Editing a nanobody against a bacterial antibiotic biosynthesis monooxygenase

The target was a bacterial antibiotic biosynthesis monooxygenase: MIHVTATAYIVKGRRQEFIREFNANIPNVLTEKGCIQYIPTVDLVSGIERQIPPEEDTVVIIEQWKTIEDLEKHLVAPHMLEYRERVKDLVRSAELRITTSQLNSENA

The starting nanobody, numbered sequentially along its chain, was: QVQLVESGGGLVQPRGSLRLSCAASGFTFRSYAMSWYRQAPGKEREMVSTIFAVTGSTNYSDSVKGRFTISRDNAKNTVYLHMNSLKPEDTAVYYCNAALFFESPWGQGTQVTVSS

Backbone model:
């Protein structure tokens, strides 16, 4: 079980445009083998003390994939190449955190 | 800056061989799938081959299976395409591509010309 937190730093003023293009690709991604979750999110002003300050030009994508192989095949899927061309001028930079589930307790 | 620089193209006779190289910089090379694409005059860019980072598995278009071999050297941040039994139909500009999460950067391409 693979978890991905992808933070996209968007060109100022173009976040809704990015979200529109992202949402248009979601149906294609949800048909991929091993895709469990694929959700664009934005910072919520929660009032919770330890929250990192909300940012207006950031989108956090929350993903879940069954295996690393499924994630790798996702990255090279034809609809992903098309999606990237549509958003290439909208994204300034990005960060990925890729983690594996520890839910099944092991002595580690 | 992400950079992909292809090299090794040239003029070659039918049934000849050629090795393309793509030197990569500006990202963690070993973490991402690398691909070769080609574009012949008047045609759309088409996938030739992909090598996956974690599994190390490879994929080839039907038109090149058994003739072309993709490989990578993570110590040199380089992906290769070994092309054997070349045909005039293989004449194209060959492009290297990295499948990063929010962008798929391309190299500038290297020309391969197969003629008698």
């Amino acid at each position: 079980m693979i978890h991905v937190t992808a933070t996209a730093y968007i060109v100022k003023g173009r976040r809704q445009e990015f979200i529109r293009e992202f949402n248009a690709n979601i149906p294609n991604v949800l048909t991929e083998k091993g895709c469990i979750q694929y959700i664009p999110t934005v910072d919520l002003v929660s009032g919770i003390e330890r929250q990192i300050p909300p940012e207006e030009d950031t989108v956090v994508i929350i993903e879940q994939w069954k295996t690393i192989e499924d994630l790798e095949k996702h990255l090279v899927a034809p609809h992903m190449l098309e999606y990237r061309e549509r958003v290439k001028d909208l994204v300034r930079s990005a960060e990925l955190r890729i983690t594996t589930s520890q839910l099944n307790s092991e002595n580690a | 800056q992400v950079q992909l620089v292809e090299s090794g193209g040239g003029l070659v006779q039918p049934r000849g061989s050629l090795r393309l190289s793509c030197a990569a910089s500006g990202f963690t090379f070993r973490s991402y799938a690398m691909s070769w694409y080609r574009q012949a005059p008047g045609k759309e860019r088409e996938m030739v081959s992909t090598i996956f980072a974690v599994t190390g598995s490879t994929n080839y278009s039907d038109s090149v299976k058994g003739r072309f071999t993709i490989s990578r050297d993570n110590a040199k941040n380089t992906v290769y395409l070994h092309m054997n039994s070349l045909k005039p139909e293989d004449t194209a500009v060959y492009y290297c591509n990295a499948a990063l999460f929010f962008e798929s950067p391309w190299g500038q391409g290297t020309q391969v010309t197969v003629s008698s």

All structures were computer models, and their effects on binding were predicted rather than measured.

The starting nanobody served as the first template. Round 1 put threonine in place of its Ser104, a CDR3 residue hydrogen-bonded to the target's Arg84. The substitution reduced predicted affinity. No reliable binding pose emerged, perhaps because the extra methyl group was hard to accommodate, and the edit was dropped.

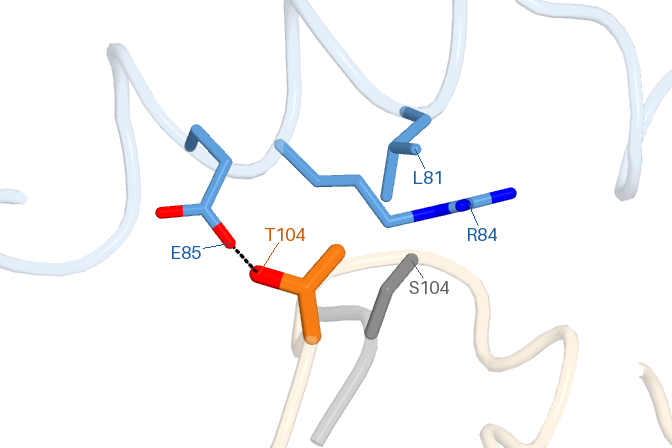
Threonine in place of Ser104 near target Leu81, Arg84 and Glu85, with the old side chain gray, the new one orange and target residues blue. Only one of the repeated predictions is pictured each time, with dashes for its possible hydrogen bonds; the text goes by what most predictions agree on, which may be fewer bonds.

Round 2 combined lysine in place of Phe52, valine in place of Ala53 and arginine in place of Ser104. In CDR2, Phe52 had rested on the target's Glu72, Lys73 and Val76, and the Ala53 backbone had bonded to Glu72; Ser104 had held Arg84. The variant lost much of its predicted affinity and was discarded. Its pose was uncertain. Positive charges near Lys73 and Arg84 may have been repelled, though no edit could be blamed individually.

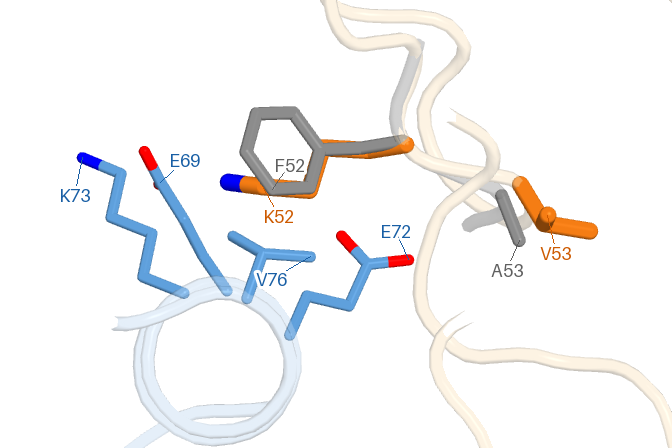
Lysine in place of Phe52 and valine in place of Ala53, laid onto the template's pose beside target Glu72, Lys73 and Val76.

Round 3 put tyrosine in place of Phe101, whose CDR3 ring lay against the target's Val4, Ala6, Glu63, Leu75 and Leu96. Predicted affinity improved greatly, and this became the template. Tyrosine kept that packing and added hydrogen bonds to Glu63 and, through its backbone, to Arg84. Its hydroxyl probably supplied a partner for a carboxylate in otherwise greasy surroundings.

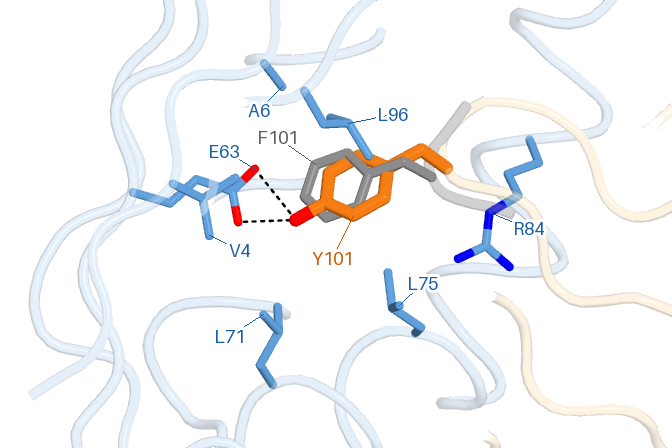
Tyrosine in place of Phe101 among target Val4, Ala6, Glu63, Leu75, Arg84 and Leu96.

Round 4 tried tyrosine in place of Thr55, a CDR2 residue that touched the target's Glu69 and bonded to Glu72 through both side chain and backbone. Modelled engagement likely remained steady, so the template stood. The ring leaned on Ile68 and Glu69 without bonding to Glu72, suggesting that those bonds were dispensable or offset by packing.

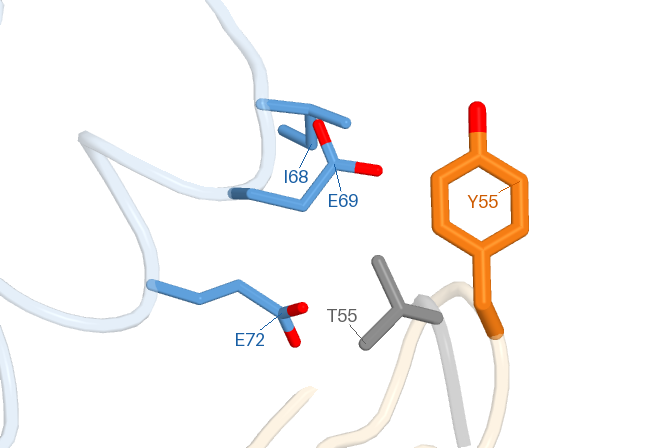
Tyrosine in place of Thr55 beside target Ile68, Glu69 and Glu72.

Round 5 brought leucine in place of Phe52, glutamate in place of Phe102 and glycine in place of Ser104. Phe52 had covered the target's Glu72, Lys73 and Val76, and Ser104 had bonded to Arg84. Phe102, in CDR3, had nestled among Ala6, Ala8, Phe18, Ile61, Val91 and Ala94. The substitutions sharply reduced predicted affinity and were rejected. The model found no dependable pose, plausibly from the combined cost of removing both rings and a hydroxyl while bringing charge to a nonpolar patch.

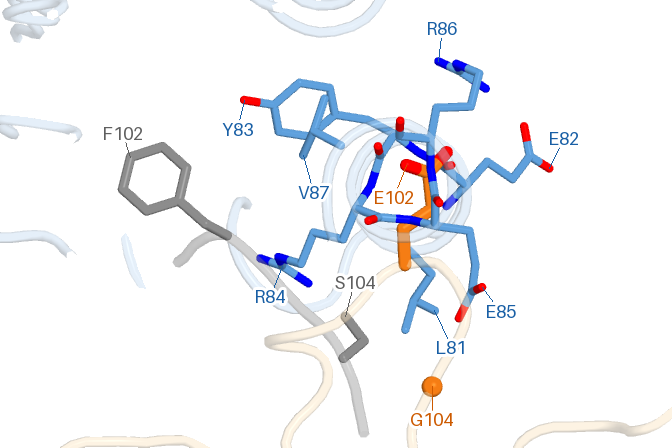
Glutamate in place of Phe102 and glycine in place of Ser104, laid onto the template's pose near target Leu81 through Val87.

Round 6 tested leucine in place of Phe102 alone, at the same nonpolar patch. The variant lost predicted affinity and was set aside. Leucine reached only the target's Val91 and Ala94, and probably filled the space less completely than the ring.

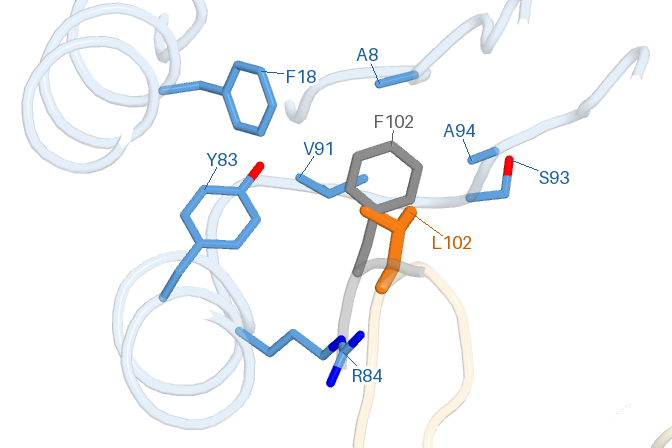
Leucine in place of Phe102 near target Ala8, Phe18, Val91 and Ala94.

Round 7 joined isoleucine in place of Ala33, tyrosine in place of Phe52 and leucine in place of Phe102. Ala33, in CDR1, had only grazed the target's Val76, while the rings had occupied the Glu72, Lys73 and Val76 surface and the nonpolar patch, respectively. Predicted affinity improved, and all three edits entered the template. Ile33 packed against Glu72, Leu75 and Val76, Tyr52 kept its predecessor's neighbours, and Leu102 met Val91, Ser93 and Ala94; Tyr101 lost touch with Leu75. Since leucine alone had been unfavorable, the gain probably came from Ile33's added packing, from Tyr52, or from the combination.

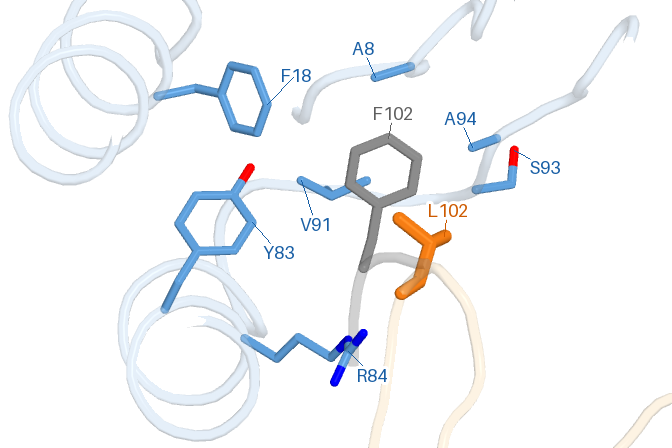
Leucine in place of Phe102 beside target Val91, Ser93 and Ala94.

Round 8 put glutamate in place of Leu102, which lay on the target's Val91, Ser93 and Ala94. Modelled engagement likely faded, and leucine stayed. Glutamate touched only Ala94, and the binder's Ala99 slipped off Val76. A carboxylate presumably gained little on this largely nonpolar surface to repay the loss of surrounding water.

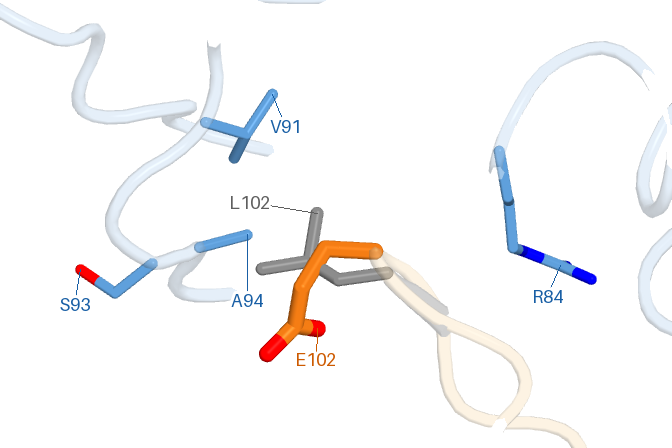
Glutamate in place of Leu102 near target Arg84, Val91, Ser93 and Ala94.

Round 9 restored phenylalanine in place of Tyr52, Tyr101 and Leu102. Tyr52 had contacted the target's Glu72, Lys73 and Val76; Tyr101 had packed on Ala6 and Leu96 and bonded to Glu63 and Arg84; Leu102 had covered Val91, Ser93 and Ala94. The substitutions reduced predicted affinity and were not kept. Phe52 had the same neighbours, Phe102 reached Ala6, Ala8, Ile61 and Ala94, and Ala99 left Val76. Phe101 sat among Val4, Leu71, Leu75, Leu96 and Ile98, still bonded to Arg84 but not to Glu63. Given round 3, that missing bond was the likeliest cause.

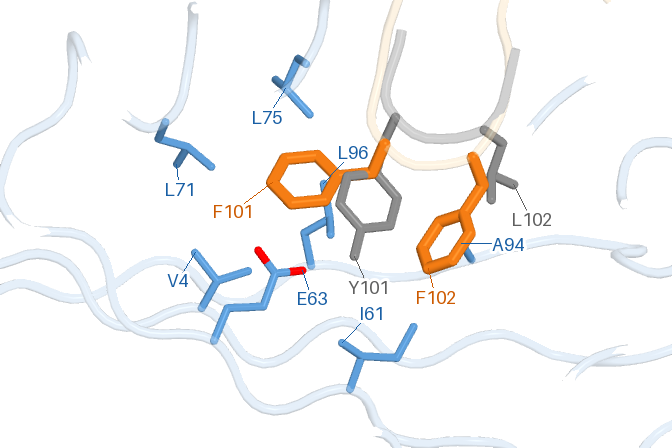
Phenylalanine in place of Tyr101 and Leu102 among target Val4, Ile61, Glu63, Leu75, Ala94 and Leu96.

Round 10 introduced isoleucine in place of Val54, lysine in place of Leu100 and methionine in place of Leu102. Val54, in CDR2, had packed on the target's Ile68 and Glu72, with a backbone bond to the latter. Leu100, in CDR3, had a backbone bond to Arg84, and Leu102 had spanned Val91, Ser93 and Ala94. The variant lost predicted affinity, leaving the template unchanged. Ile54 and Lys100 preserved the old contacts, but Met102 touched only Val91 and Ala99 lost Val76. Thinner packing or the added positive charge may have been responsible.

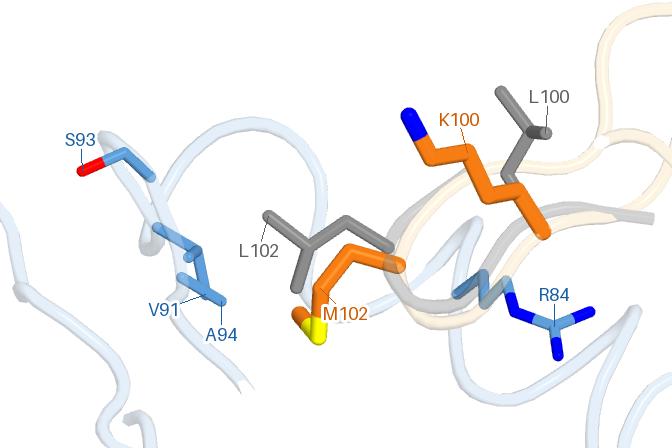
Methionine in place of Leu102 and lysine in place of Leu100 near target Arg84, Val91, Ser93 and Ala94.

Round 11 placed glutamate in place of Tyr101, the partner of the target's Ala6, Glu63, Arg84 and Leu96. Predicted affinity fell steeply, and tyrosine was retained. Glutamate bonded to His74, packed on Leu75 and Leu96 and kept the backbone bond to Arg84, but lay close to Glu63. Repulsion between like charges probably replaced a favorable bond. Elsewhere, the binder's Thr55 and Ala99 lost packing, and Leu102 traded Ser93 for Ala8.

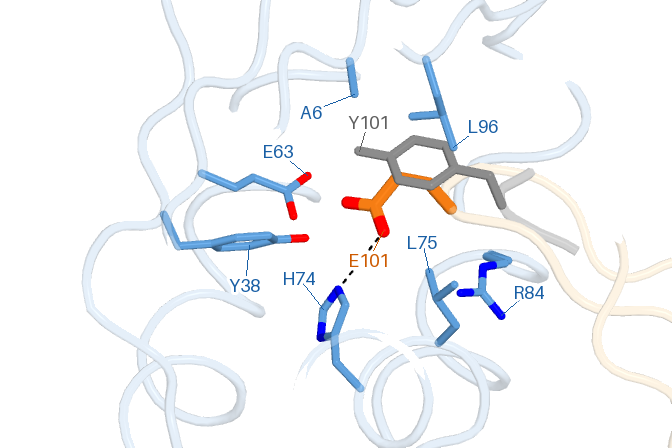
Glutamate in place of Tyr101 near target Glu63, His74, Leu75, Arg84 and Leu96.

Round 12 tried serine in place of Leu100, which met the target only through its backbone bond to Arg84. Modelled engagement likely intensified, and the variant became the template. The bond persisted while Ala99 lost its contact with Val76, so the contacts did not explain the gain. A small polar residue may simply have suited the loop better.

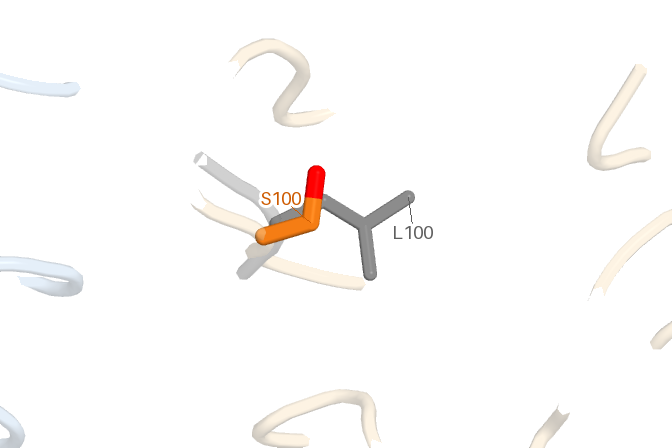
Serine in place of Leu100, with no target residue close enough to be drawn.

Round 13 put glycine in place of Ile33, which pressed against the target's Glu72, Leu75 and Val76. The substitution greatly reduced predicted affinity and was abandoned. No trustworthy pose remained. Removing the side chain probably left a gap against the helix and may also have loosened CDR1.

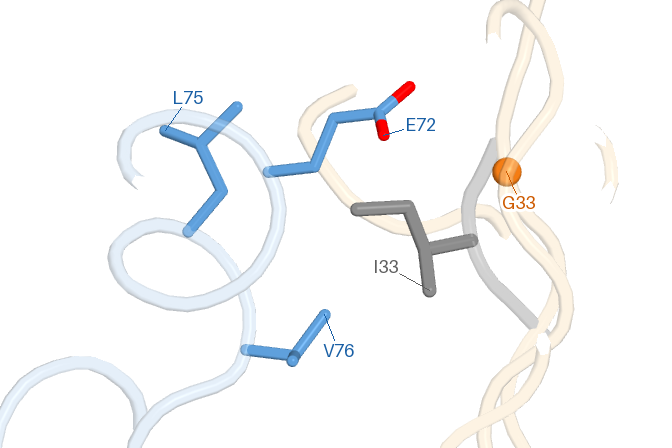
Glycine in place of Ile33 beside target Glu72, Leu75 and Val76.

Round 14 combined aspartate in place of Tyr52, methionine in place of Ser100 and alanine in place of Ser104. The tyrosine had lain over the target's Glu72, Lys73 and Val76, and both serines had bonded to Arg84, Ser100 by its backbone. The variant suffered a large loss of predicted affinity and was discarded. It could not be placed with confidence. Swapping a ring for an acid near Glu72 and removing the Ser104 hydroxyl were both plausible causes.

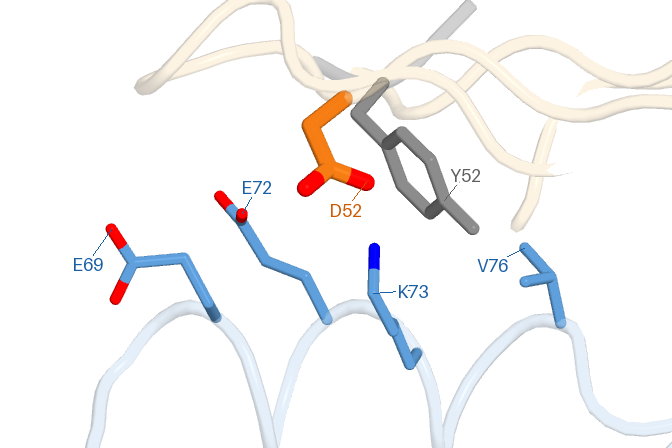
Aspartate in place of Tyr52 near target Glu69, Glu72, Lys73 and Val76.

Round 15 used glycine in place of Ala53 and Val54, with serine in place of Leu102. The first two had made backbone bonds to the target's Glu72, Val54 also packing on it and Ile68, while Leu102 had covered Val91, Ser93 and Ala94. Predicted affinity dropped heavily, and the template stood. Gly53 made no lasting contact, Gly54 kept only its backbone bond, Thr55 lost its backbone bond to Glu72, and Ser102 merely brushed Arg84 and Ala94. A floppier CDR2 and reduced packing may both have contributed.

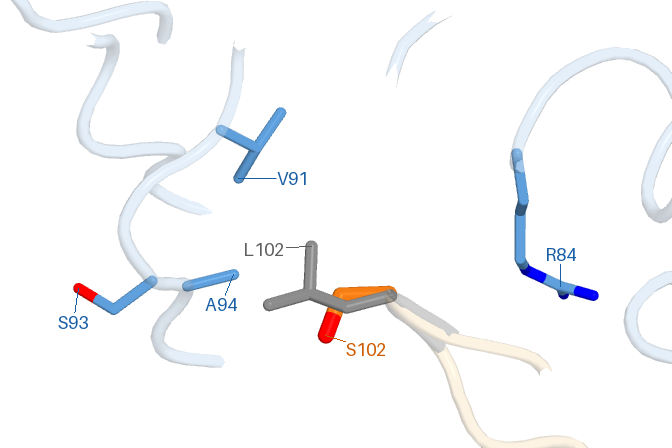
Serine in place of Leu102 near target Arg84, Val91, Ser93 and Ala94.

Round 16 tested asparagine in place of Thr55, which touched the target's Glu69 and bonded to Glu72. Modelled engagement likely held steady, and threonine stayed. Asparagine scarcely reached Glu69, which suggested, together with round 4, that this position contributed little.

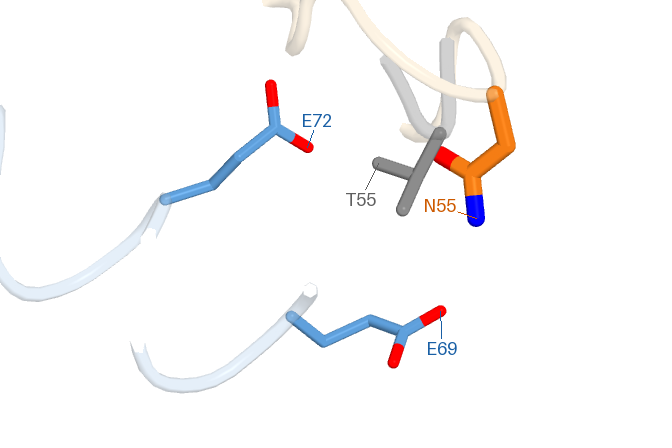
Asparagine in place of Thr55 beside target Glu69 and Glu72.

Round 17 put leucine in place of Tyr101, which packed on the target's Ala6, Glu63 and Leu96 and bonded to Glu63 and Arg84. The substitution cut predicted affinity severely and was rejected. Leucine touched Leu75 and Leu96 and kept the backbone bond to Arg84, but left Glu63 without its binder partner, and Leu102 lost Val91. Hydrophobicity alone apparently could not replace the ring and its hydroxyl.

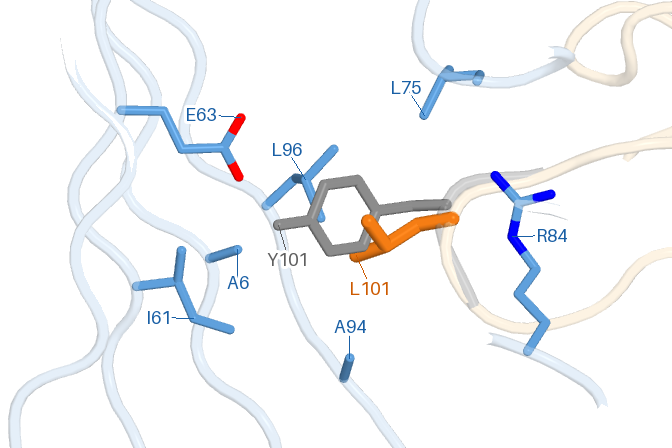
Leucine in place of Tyr101 among target Ala6, Glu63, Leu75, Arg84 and Leu96.

The best design was the template from round 12, carrying Ile33, Tyr52, Ser100, Tyr101 and Leu102. Its interface was modelled with confidence, and it was predicted to bind far better than the start: QVQLVESGGGLVQPRGSLRLSCAASGFTFRSYIMSWYRQAPGKEREMVSTIYAVTGSTNYSDSVKGRFTISRDNAKNTVYLHMNSLKPEDTAVYYCNAASYLESPWGQGTQVTVSS

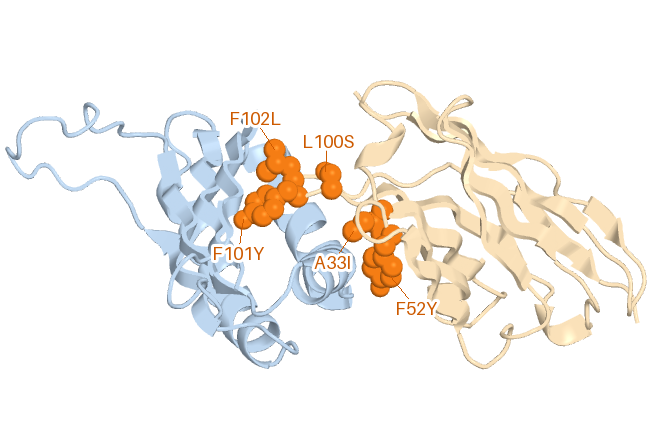
The whole final complex, with the target pale blue, the binder pale orange and side chains that differ from the start as orange spheres.

Above all, the predictions favored tyrosine at binder position 101, packing on the target's Ala6 and Leu96 while bonding to Glu63. Position 102 called for a sizeable hydrophobic side chain near Val91 and Ala94; phenylalanine beat leucine in the only direct comparison, although the best design carried leucine. Against the helical surface from Glu72 to Val76, the favored designs had isoleucine at 33 and an aromatic ring at 52, with Ala53 and Val54 offering backbone bonds to Glu72. Serine was preferred at 100 and 104, bonding to Arg84 through backbone and side chain respectively, while position 55 was tolerant.

The predictions disfavored acids at 101 and 102, leucine at 101, glycine at 33 and even threonine at 104. Nonaromatic residues at 52 and glycines at 53 and 54 also fared badly, though only ever alongside other edits.